An aspartate in a loop marks this site on a bacterial molybdopterin cofactor biosynthesis MoaD-related C-terminal domain-containing protein. The starting antibody Fv meets it with an arginine and two leucines from the light chain.

Target: MIETITRELRGLPEWVLREYFTKLGGLPQPDGSYAGDGWQARLIQQPDLKRGGMTFCVYRLEFSGEQDVLRVVWPQFELKILRPGG

Starting Fv: VH: EVKLQESGPGLVAPSQSLSITCTVSGFSSTSTVDNWVRQPPGKGLEWLGMIWSVGTTAYNSALKSRLSISKDNSKSQVFLKMNSLQTDDTARYYCARQVFTGGRWRMDYWGQGTSVTVSS VL: DIELTQSPASLAVSLGQRATISCRASKSLNPLLSLLMFWYQQKPGQPPKLLIYLNSRRASGVPDRFWGSGSGTDFTLNIHPVEEEDAATYYCQHRFINILTFGAGTKLEIK

Computed backbone of the complex, before any changes:
Amino acid sequence: MIETITRELRGLPEWVLREYFTKLGGLPQPDGSYAGDGWQARLIQQPDLKRGGMTFCVYRLEFSGEQDVLRVVWPQFELKILRPGG
Amino acid sequence: EVKLQESGPGLVAPSQSLSITCTVSGFSSTSTVDNWVRQPPGKGLEWLGMIWSVGTTAYNSALKSRLSISKDNSKSQVFLKMNSLQTDDTARYYCARQVFTGGRWRMDYWGQGTSVTVSS
Amino acid sequence: DIELTQSPASLAVSLGQRATISCRASKSLNPLLSLLMFWYQQKPGQPPKLLIYLNSRRASGVPDRFWGSGSGTDFTLNIHPVEEEDAATYYCQHRFINILTFGAGTKLEIK
Repeated sequence: MIETITRELRGLPEWVLREYFTKLGGLPQPDGSYAGDGWQARLIQQPDLKRGGMTFCVYRLEFSGEQDVLRVVWPQFELKILRPGG
Repeated sequence: EVKLQESGPGLVAPSQSLSITCTVSGFSSTSTVDNWVRQPPGKGLEWLGMIWSVGTTAYNSALKSRLSISKDNSKSQVFLKMNSLQTDDTARYYCARQVFTGGRWRMDYWGQGTSVTVSS
Repeated sequence: DIELTQSPASLAVSLGQRATISCRASKSLNPLLSLLMFWYQQKPGQPPKLLIYLNSRRASGVPDRFWGSGSGTDFTLNIHPVEEEDAATYYCQHRFINILTFGAGTKLEIK
């Protein structure tokens, strides 16, 4: 069964998020998504968030895969977006 | 029906270069990873390298200095070049494709392979 | 890089019995990397055929008498009951990012 996890990501540039996908074994695809064995991720650029004179990039993340694969892969990705750089 | 077909020189002299073409048919546009794998007579499989659909390559580190993989998407062809051949490069050379379609990775597809003999 | 050591190199099994083929990784694989184990069957004169993907999933058309399992350093392919058509060489494979490694193979014979 294919599941999709959706998140709005704020303040992380696209190249950082793509590096996170690569560290999980994701390969870049012609449509701009990343695909690993049993999972796929897409970033959809959203309007920037402007707050307090600052501008933040915003992406809609769609992270999909078979349930048992996501149980292993998603926690690894989620750790990275909670602790950027590490 | 998906088919992969390798085409190569058969016999090559030592120190020369090998060029093999993999022609792929039966696919529409999709996400792919193409691999080259060789098998010496009576021995196991050895991965040589890969090329992603977007053109990024990776190589077996022990062979990297002698290998080049490229592709021509308009002709559905993937190319292997290997320099400085020696007799122990004698093997059957396979191309193999991984395909991502419909939200799932499909099975690996393999060609029949082409035999290459490196001999004087 | 991860190296894979298969054992035994060859194995003879009677019809209807179990064959167990081992693949050992050179370092312990975390849960993500443990998922990325694959098994291939190769009969003489044929290209390899994918048998097991993602450690435990059977490829299309593969009968349920084949199954894979393992984690960390130790991975196995099991065949039960063994049938005559199973005579082949079996390879484990690990792949992650830009690295793909095959085991040396295990030849299964039916005695």

Every structure here is modeled, and every verdict on binding is a prediction rather than a measurement. Numbering is sequential along each chain. Binder residues are marked heavy or light, and unmarked residues belong to the target.

## Step 1

What does heavy Thr30Asp + heavy Ser31Tyr + light Leu32Phe do? It is predicted to be harmless but no help, so the start remains the running best. In CDR-L1, light Phe32 keeps Leu24 and adds Val73 and Gln76. In CDR-H1, heavy Tyr31 hydrogen-bonds to Asp31 instead of Gln29, while heavy Asp30 finds no lasting partner. Extra contacts alone promise no gain.

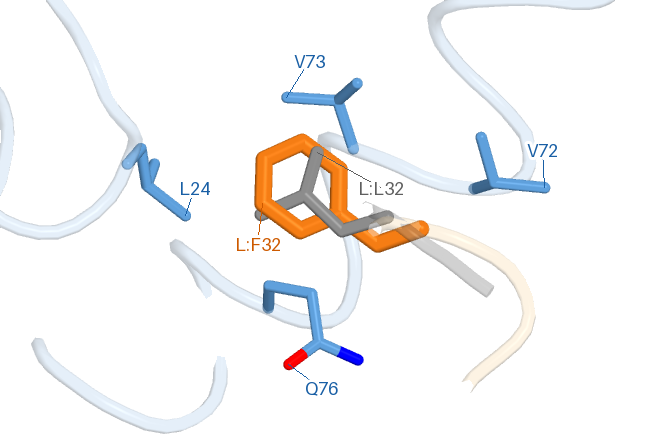
Light Leu32Phe is shown near Leu24, Val72, Val73 and Gln76, with the old side chain gray, the new one orange and target residues blue. In every panel, a dashed line is a polar contact in that particular model; the discussion ignores those that don't recur across predictions.

## Step 2

How does heavy Thr32Asp + light Phe38Val + light Phe96Pro fare? It underperforms in silico and is dropped. Proline removes the CDR-L3 ring that lay against Leu24 and Gly25, and the other changes erase faint contacts with Gln29 and Asp37. CDR-H2 also loses packing along Pro28 to Pro30, so the cost may be shared.

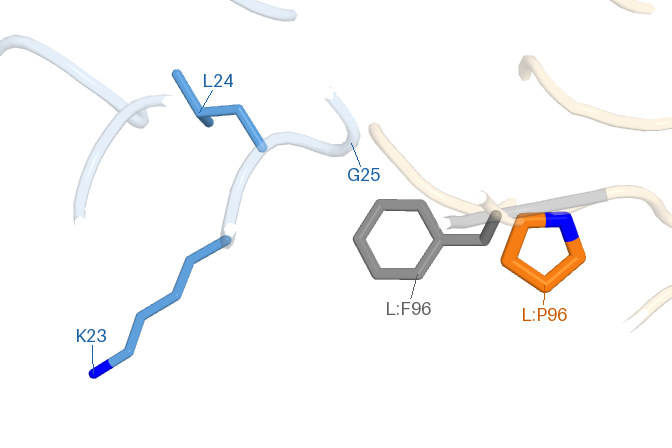
Light Phe96Pro appears beside Lys23, Leu24 and Gly25.

## Step 3

What about heavy Thr30Ile + light Leu32Ile + light Phe38Leu? The calculation disfavors it, and the start stays. The original residues touch Pro30, Leu24 and Asp37 respectively, only the leucine firmly. The variant cannot be placed reliably, so contacts offer no explanation.

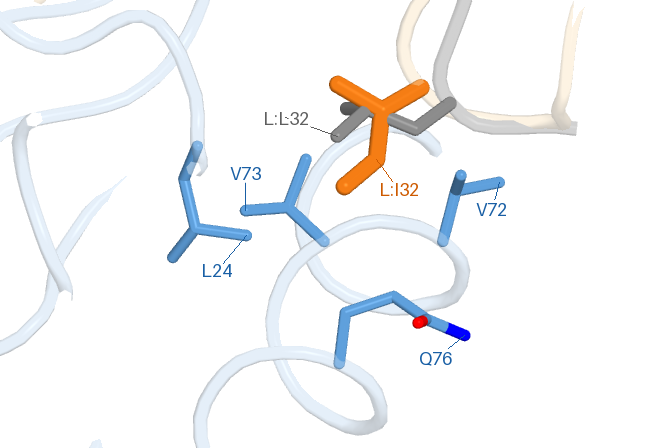
Light Leu32Ile is drawn with Leu24, Val72, Val73 and Gln76.

## Step 4

What follows from heavy Val54Gly + light Leu32Phe + light Ile97Glu? The set is expected to enhance affinity and becomes the running best. Light Phe32 spans Leu24, Val73 and Gln76, a largely nonpolar helical patch. Light Glu97 gives up Gly25 but stays against Lys23, whose positive charge may suit it. Heavy Gly54 loses the valine's packing on Pro28 to Pro30. Since the same phenylalanine brings no net gain in step 1, its companions probably matter.

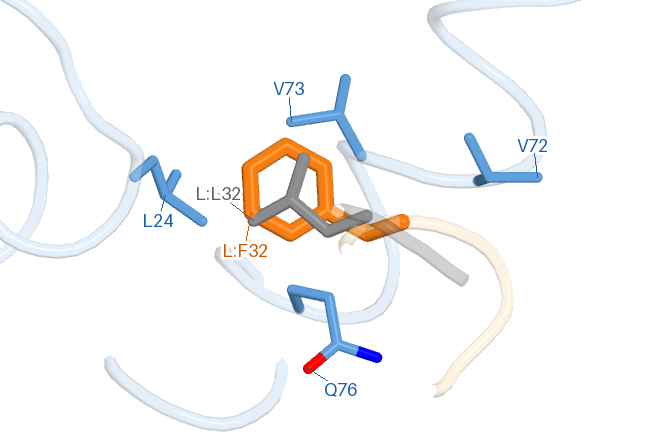
Light Leu32Phe faces Leu24, Val72, Val73 and Gln76.

## Step 5

How does light Asn30Leu + light Phe38His + light Asn98Trp compare? It is strongly disfavored by the calculation and discarded. Light Trp98 packs against Leu27 and hydrogen-bonds to the Gly25 backbone, but light Glu97 leaves Lys23 and heavy Phe100 leaves Gln29. The other changes lose glancing contacts with Gln76 and Asp37. Together these losses may outweigh the additions.

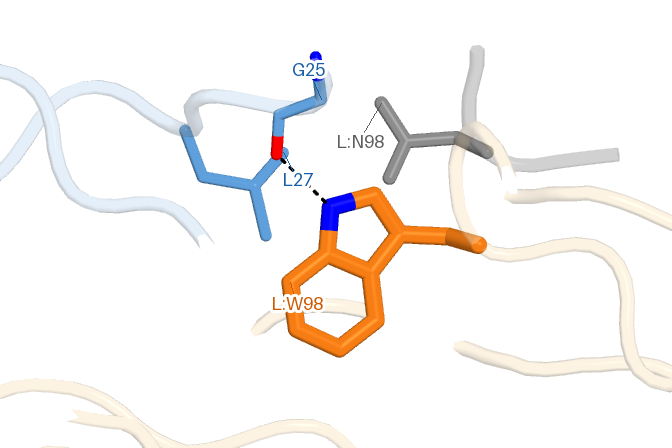
Light Asn98Trp is shown with Gly25 and Leu27.

## Step 6

What comes of light Pro31Ala + light Phe38Trp + light Glu97Asp? It is predicted to be harmful and is not kept. Light Ala31 still meets Val72, and light Trp38 rests on Asp37. Light Asp97 keeps its charge but loses Lys23, perhaps because it is one carbon shorter.

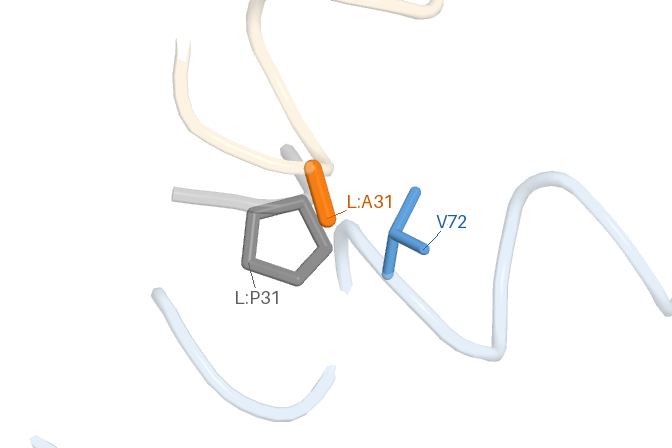
Light Pro31Ala sits next to Val72.

## Step 7

And heavy Thr30His + light Pro31Tyr + light Arg57Ala? This is expected to reduce affinity sharply, so the running best stands. No dependable pose emerges. Alanine cannot make light Arg57's salt bridges from CDR-L2 to Glu66 and Asp68, a plausible cost, and tyrosine may crowd the place where proline met Val72.

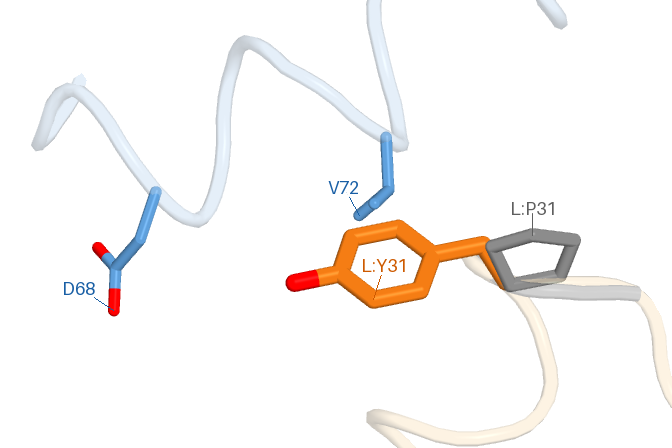
Light Pro31Tyr, laid onto the earlier design's pose, appears with Asp68 and Val72.

## Step 8

Where does heavy Thr30Asp + heavy Thr56Ile + heavy Trp105Arg land? It outperforms the running best in silico and replaces it. In CDR-H2, heavy Ile56 covers nonpolar Leu27 and Pro28, where threonine had no stable contact. Heavy Asp30 settles against Pro30. In CDR-H3, heavy Arg105 only grazes the target, giving up tryptophan's packing on Leu27 and Gly36 and its hydrogen bond to the Ala35 backbone. The isoleucine is a plausible contributor, though no change is isolated.

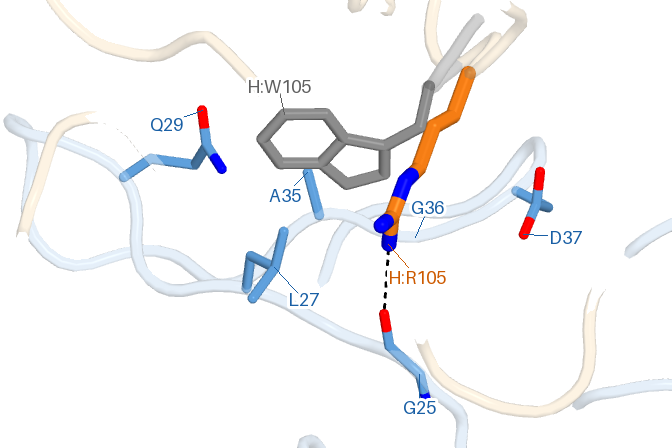
Heavy Trp105Arg is drawn among Gly25, Leu27, Gln29, Ala35, Gly36 and Asp37.

## Step 9

What does heavy Asp30Thr + heavy Trp52Ser + light Leu35Phe bring? It is expected to reduce affinity and is set aside. Heavy Trp52 lies across Leu27 and Pro28 and hydrogen-bonds to the latter's backbone, whereas serine just brushes Leu27. Heavy Thr30 loosens the Pro30 contact. Light Phe35 adds Asp68, apparently without compensating.

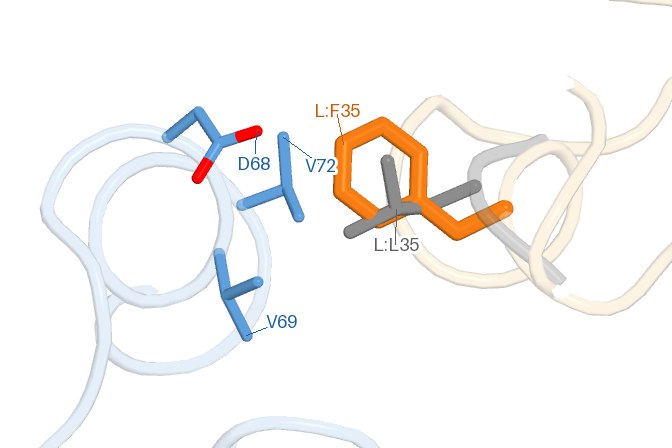
Light Leu35Phe lies beside Asp68, Val69 and Val72.

## Step 10

How does heavy Gly102Tyr + heavy Arg105His + light Phe32Tyr perform? It roughly ties in silico, leaving the running best in place. Light Tyr32 retains most of the ring's packing and hydrogen-bonds to Trp39 and the Leu24 backbone. Heavy Tyr102 reaches Gln40, but heavy His105 has no regular partner and CDR-H1 loses Pro30. Gains and losses may cancel.

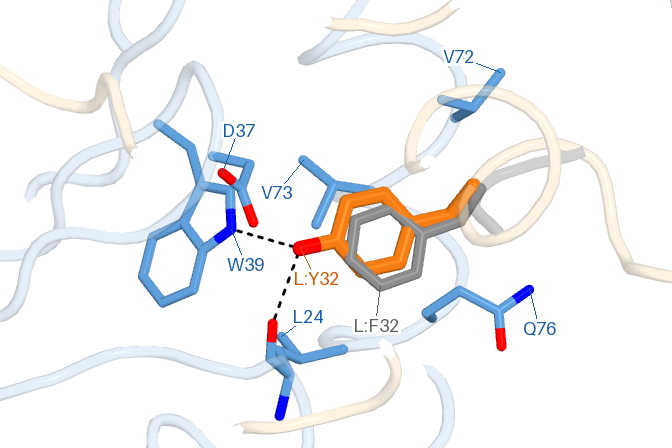
Light Phe32Tyr is shown with Leu24, Asp37, Trp39, Val72, Val73 and Gln76.

## Step 11

What happens with light Phe32Glu + light Leu35Tyr + light Arg95Asn? It is predicted to be very harmful and is dropped. Light Glu32 keeps only Gln76, as might be expected of a charge facing nonpolar residues. Light Asn95 replaces the salt bridge to Asp37 with a hydrogen bond. Light Tyr35 gains packing and a bond to the Asp37 backbone, seemingly too little in return.

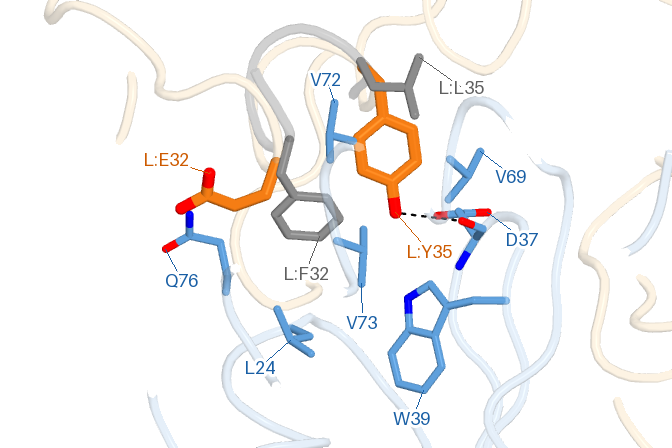
Light Leu35Tyr + light Phe32Glu appear with Leu24, Asp37, Trp39, Val69, Val72, Val73 and Gln76.

## Step 12

What of heavy Trp52Ser + light Phe32Leu + light Glu97Ile? It underperforms badly in silico and is not carried forward. Heavy Ser52 again loses Pro28, light Leu32 holds only Val73, and light Ile97 trades Lys23 for Gly25. Removing two well-packed rings at once is a likely cause.

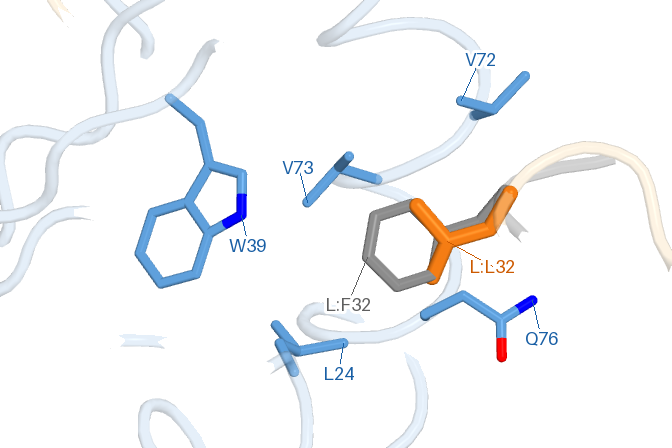
Light Phe32Leu is drawn near Leu24, Trp39, Val72, Val73 and Gln76.

## Step 13

How does heavy Asp30Tyr + heavy Arg105Gln + light Asn98Asp turn out? The calculation strongly disfavors it, and nothing is kept. Heavy Tyr30 loses Pro30, heavy Gln105 makes no lasting contact, and light Asp98 leaves Leu27, perhaps a poor neighbor for a charge. The binder also shifts, blurring individual effects.

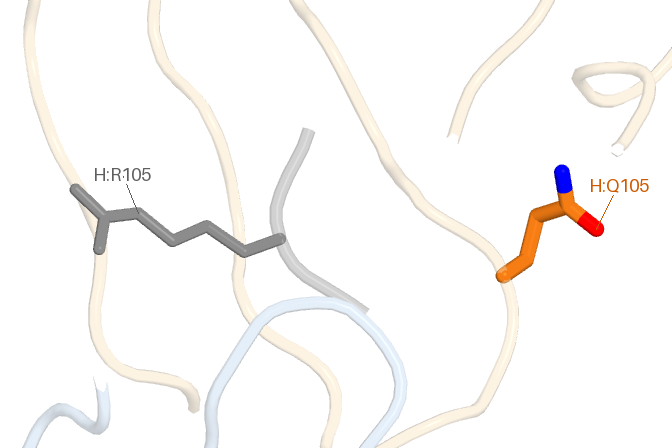
Heavy Arg105Gln is shown with the old binder laid onto the new pose and no target residue near enough to draw.

## Step 14

What results from heavy Asp30Asn + heavy Arg105Asn + light Phe32Val? It is expected to reduce affinity greatly and is discarded. Neither asparagine engages the target steadily. Light Val32 retains only Gln76, probably being too short to span the patch, while light Pro31 loses Val72 and light Leu35 loses Val69.

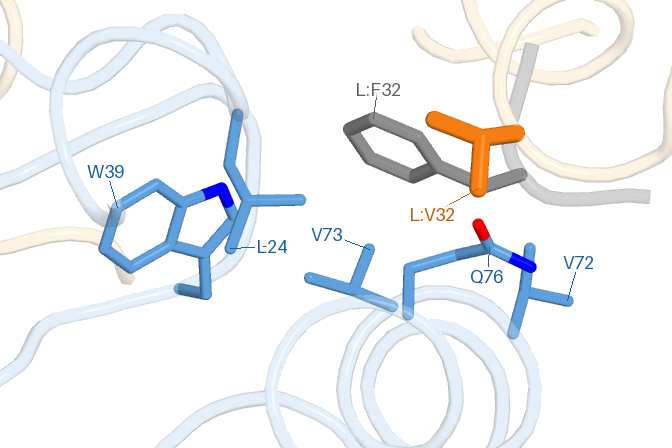
Light Phe32Val appears near Leu24, Trp39, Val72, Val73 and Gln76.

## Step 15

How does heavy Ile56Val + light Pro31Ser + light Leu54Ile do? In silico it underperforms by a wide margin, and the running best holds. Heavy Val56, one carbon smaller, loses Leu27 and Pro28, and light Ser31 only skims Val72. Light Ile54 still meets Asp37, so lost nonpolar packing at the other two positions is the likelier explanation.

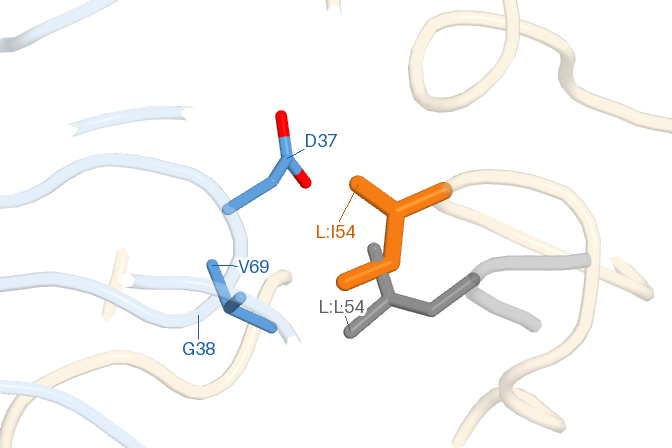
Light Leu54Ile is shown beside Asp37, Gly38 and Val69.

## Step 16

What is the effect of heavy Asp30Trp + light Phe32Asn + light Arg57Tyr? It is predicted to be severely harmful and is rejected. With no trustworthy pose, the new contacts are unknown. Losing both the ring on the helical patch and the charge facing Glu66 and Asp68 could account for it.

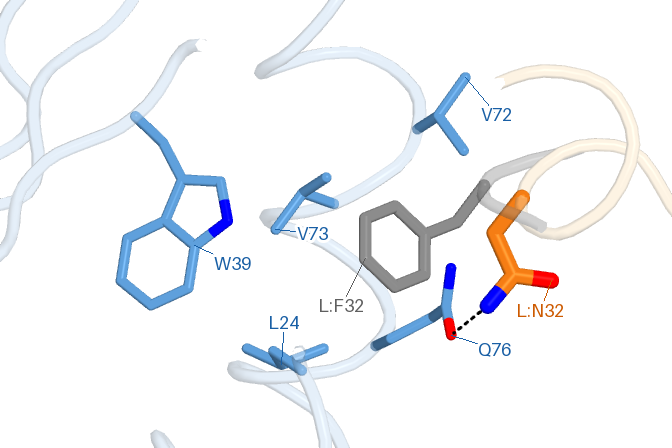
Light Phe32Asn is drawn with Leu24, Trp39, Val72, Val73 and Gln76.

## Step 17

Where does heavy Ser31Glu + heavy Arg105Lys + light Pro31Ala stand? It is heavily disfavored by the calculation and is not kept. Heavy Glu31 touches Pro28 and Gln29 but lacks serine's hydrogen bond to Gln29. Heavy Lys105 has no stable contact, while light Ala31 keeps Val72. The binder shifts and loses packing on Pro30, Asp37 and Val69, which may explain the cost.

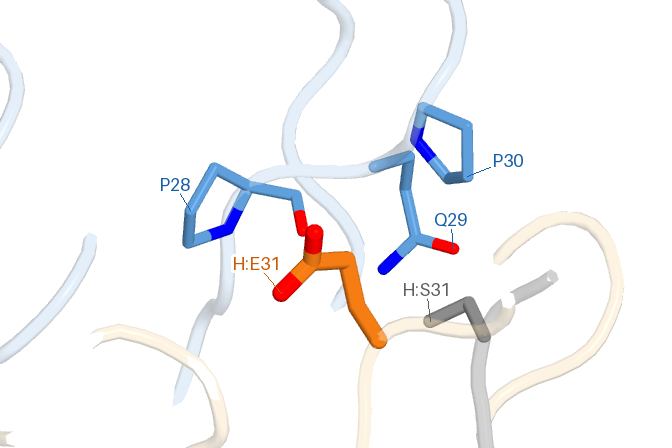
Heavy Ser31Glu sits alongside Pro28, Gln29 and Pro30.

## What the target wants

The overall best is the design from step 8: VH: EVKLQESGPGLVAPSQSLSITCTVSGFSSDSTVDNWVRQPPGKGLEWLGMIWSGGITAYNSALKSRLSISKDNSKSQVFLKMNSLQTDDTARYYCARQVFTGGRRRMDYWGQGTSVTVSS VL: DIELTQSPASLAVSLGQRATISCRASKSLNPFLSLLMFWYQQKPGQPPKLLIYLNSRRASGVPDRFWGSGSGTDFTLNIHPVEEEDAATYYCQHRFENILTFGAGTKLEIK

It carries heavy Thr30Asp + heavy Val54Gly + heavy Thr56Ile + heavy Trp105Arg + light Leu32Phe + light Ile97Glu. It far outperforms the start in silico, with moderate confidence in its modeled interface.

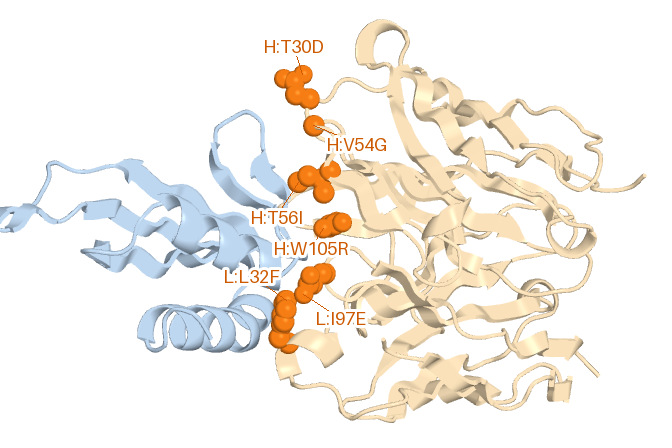
The whole final complex shows the target in pale blue, the binder in pale orange and side chains that differ from the start as orange spheres.

Because the changes come in groups, preferences at single positions are inferred. The predictions favor an aromatic ring at light 32, phenylalanine or possibly tyrosine, against Leu24, Val72 and Val73, flanked by nonpolar light Pro31 and light Leu35. They also favor bulky nonpolar side chains, heavy Trp52 and heavy Ile56, over Leu27 and Pro28, with small heavy Ser31 hydrogen-bonding to Gln29.

Around these patches, the favored design pairs opposite charges: light Arg95 with Asp37, light Arg57 with Glu66 and Asp68, and light Glu97 near Lys23. The predictions argue against small or charged residues at light 32, shrinking heavy 52 or heavy 56, and removing either of those arginines. Every set that replaces light Phe38 is also disfavored, although its faint contact with the target does not explain why.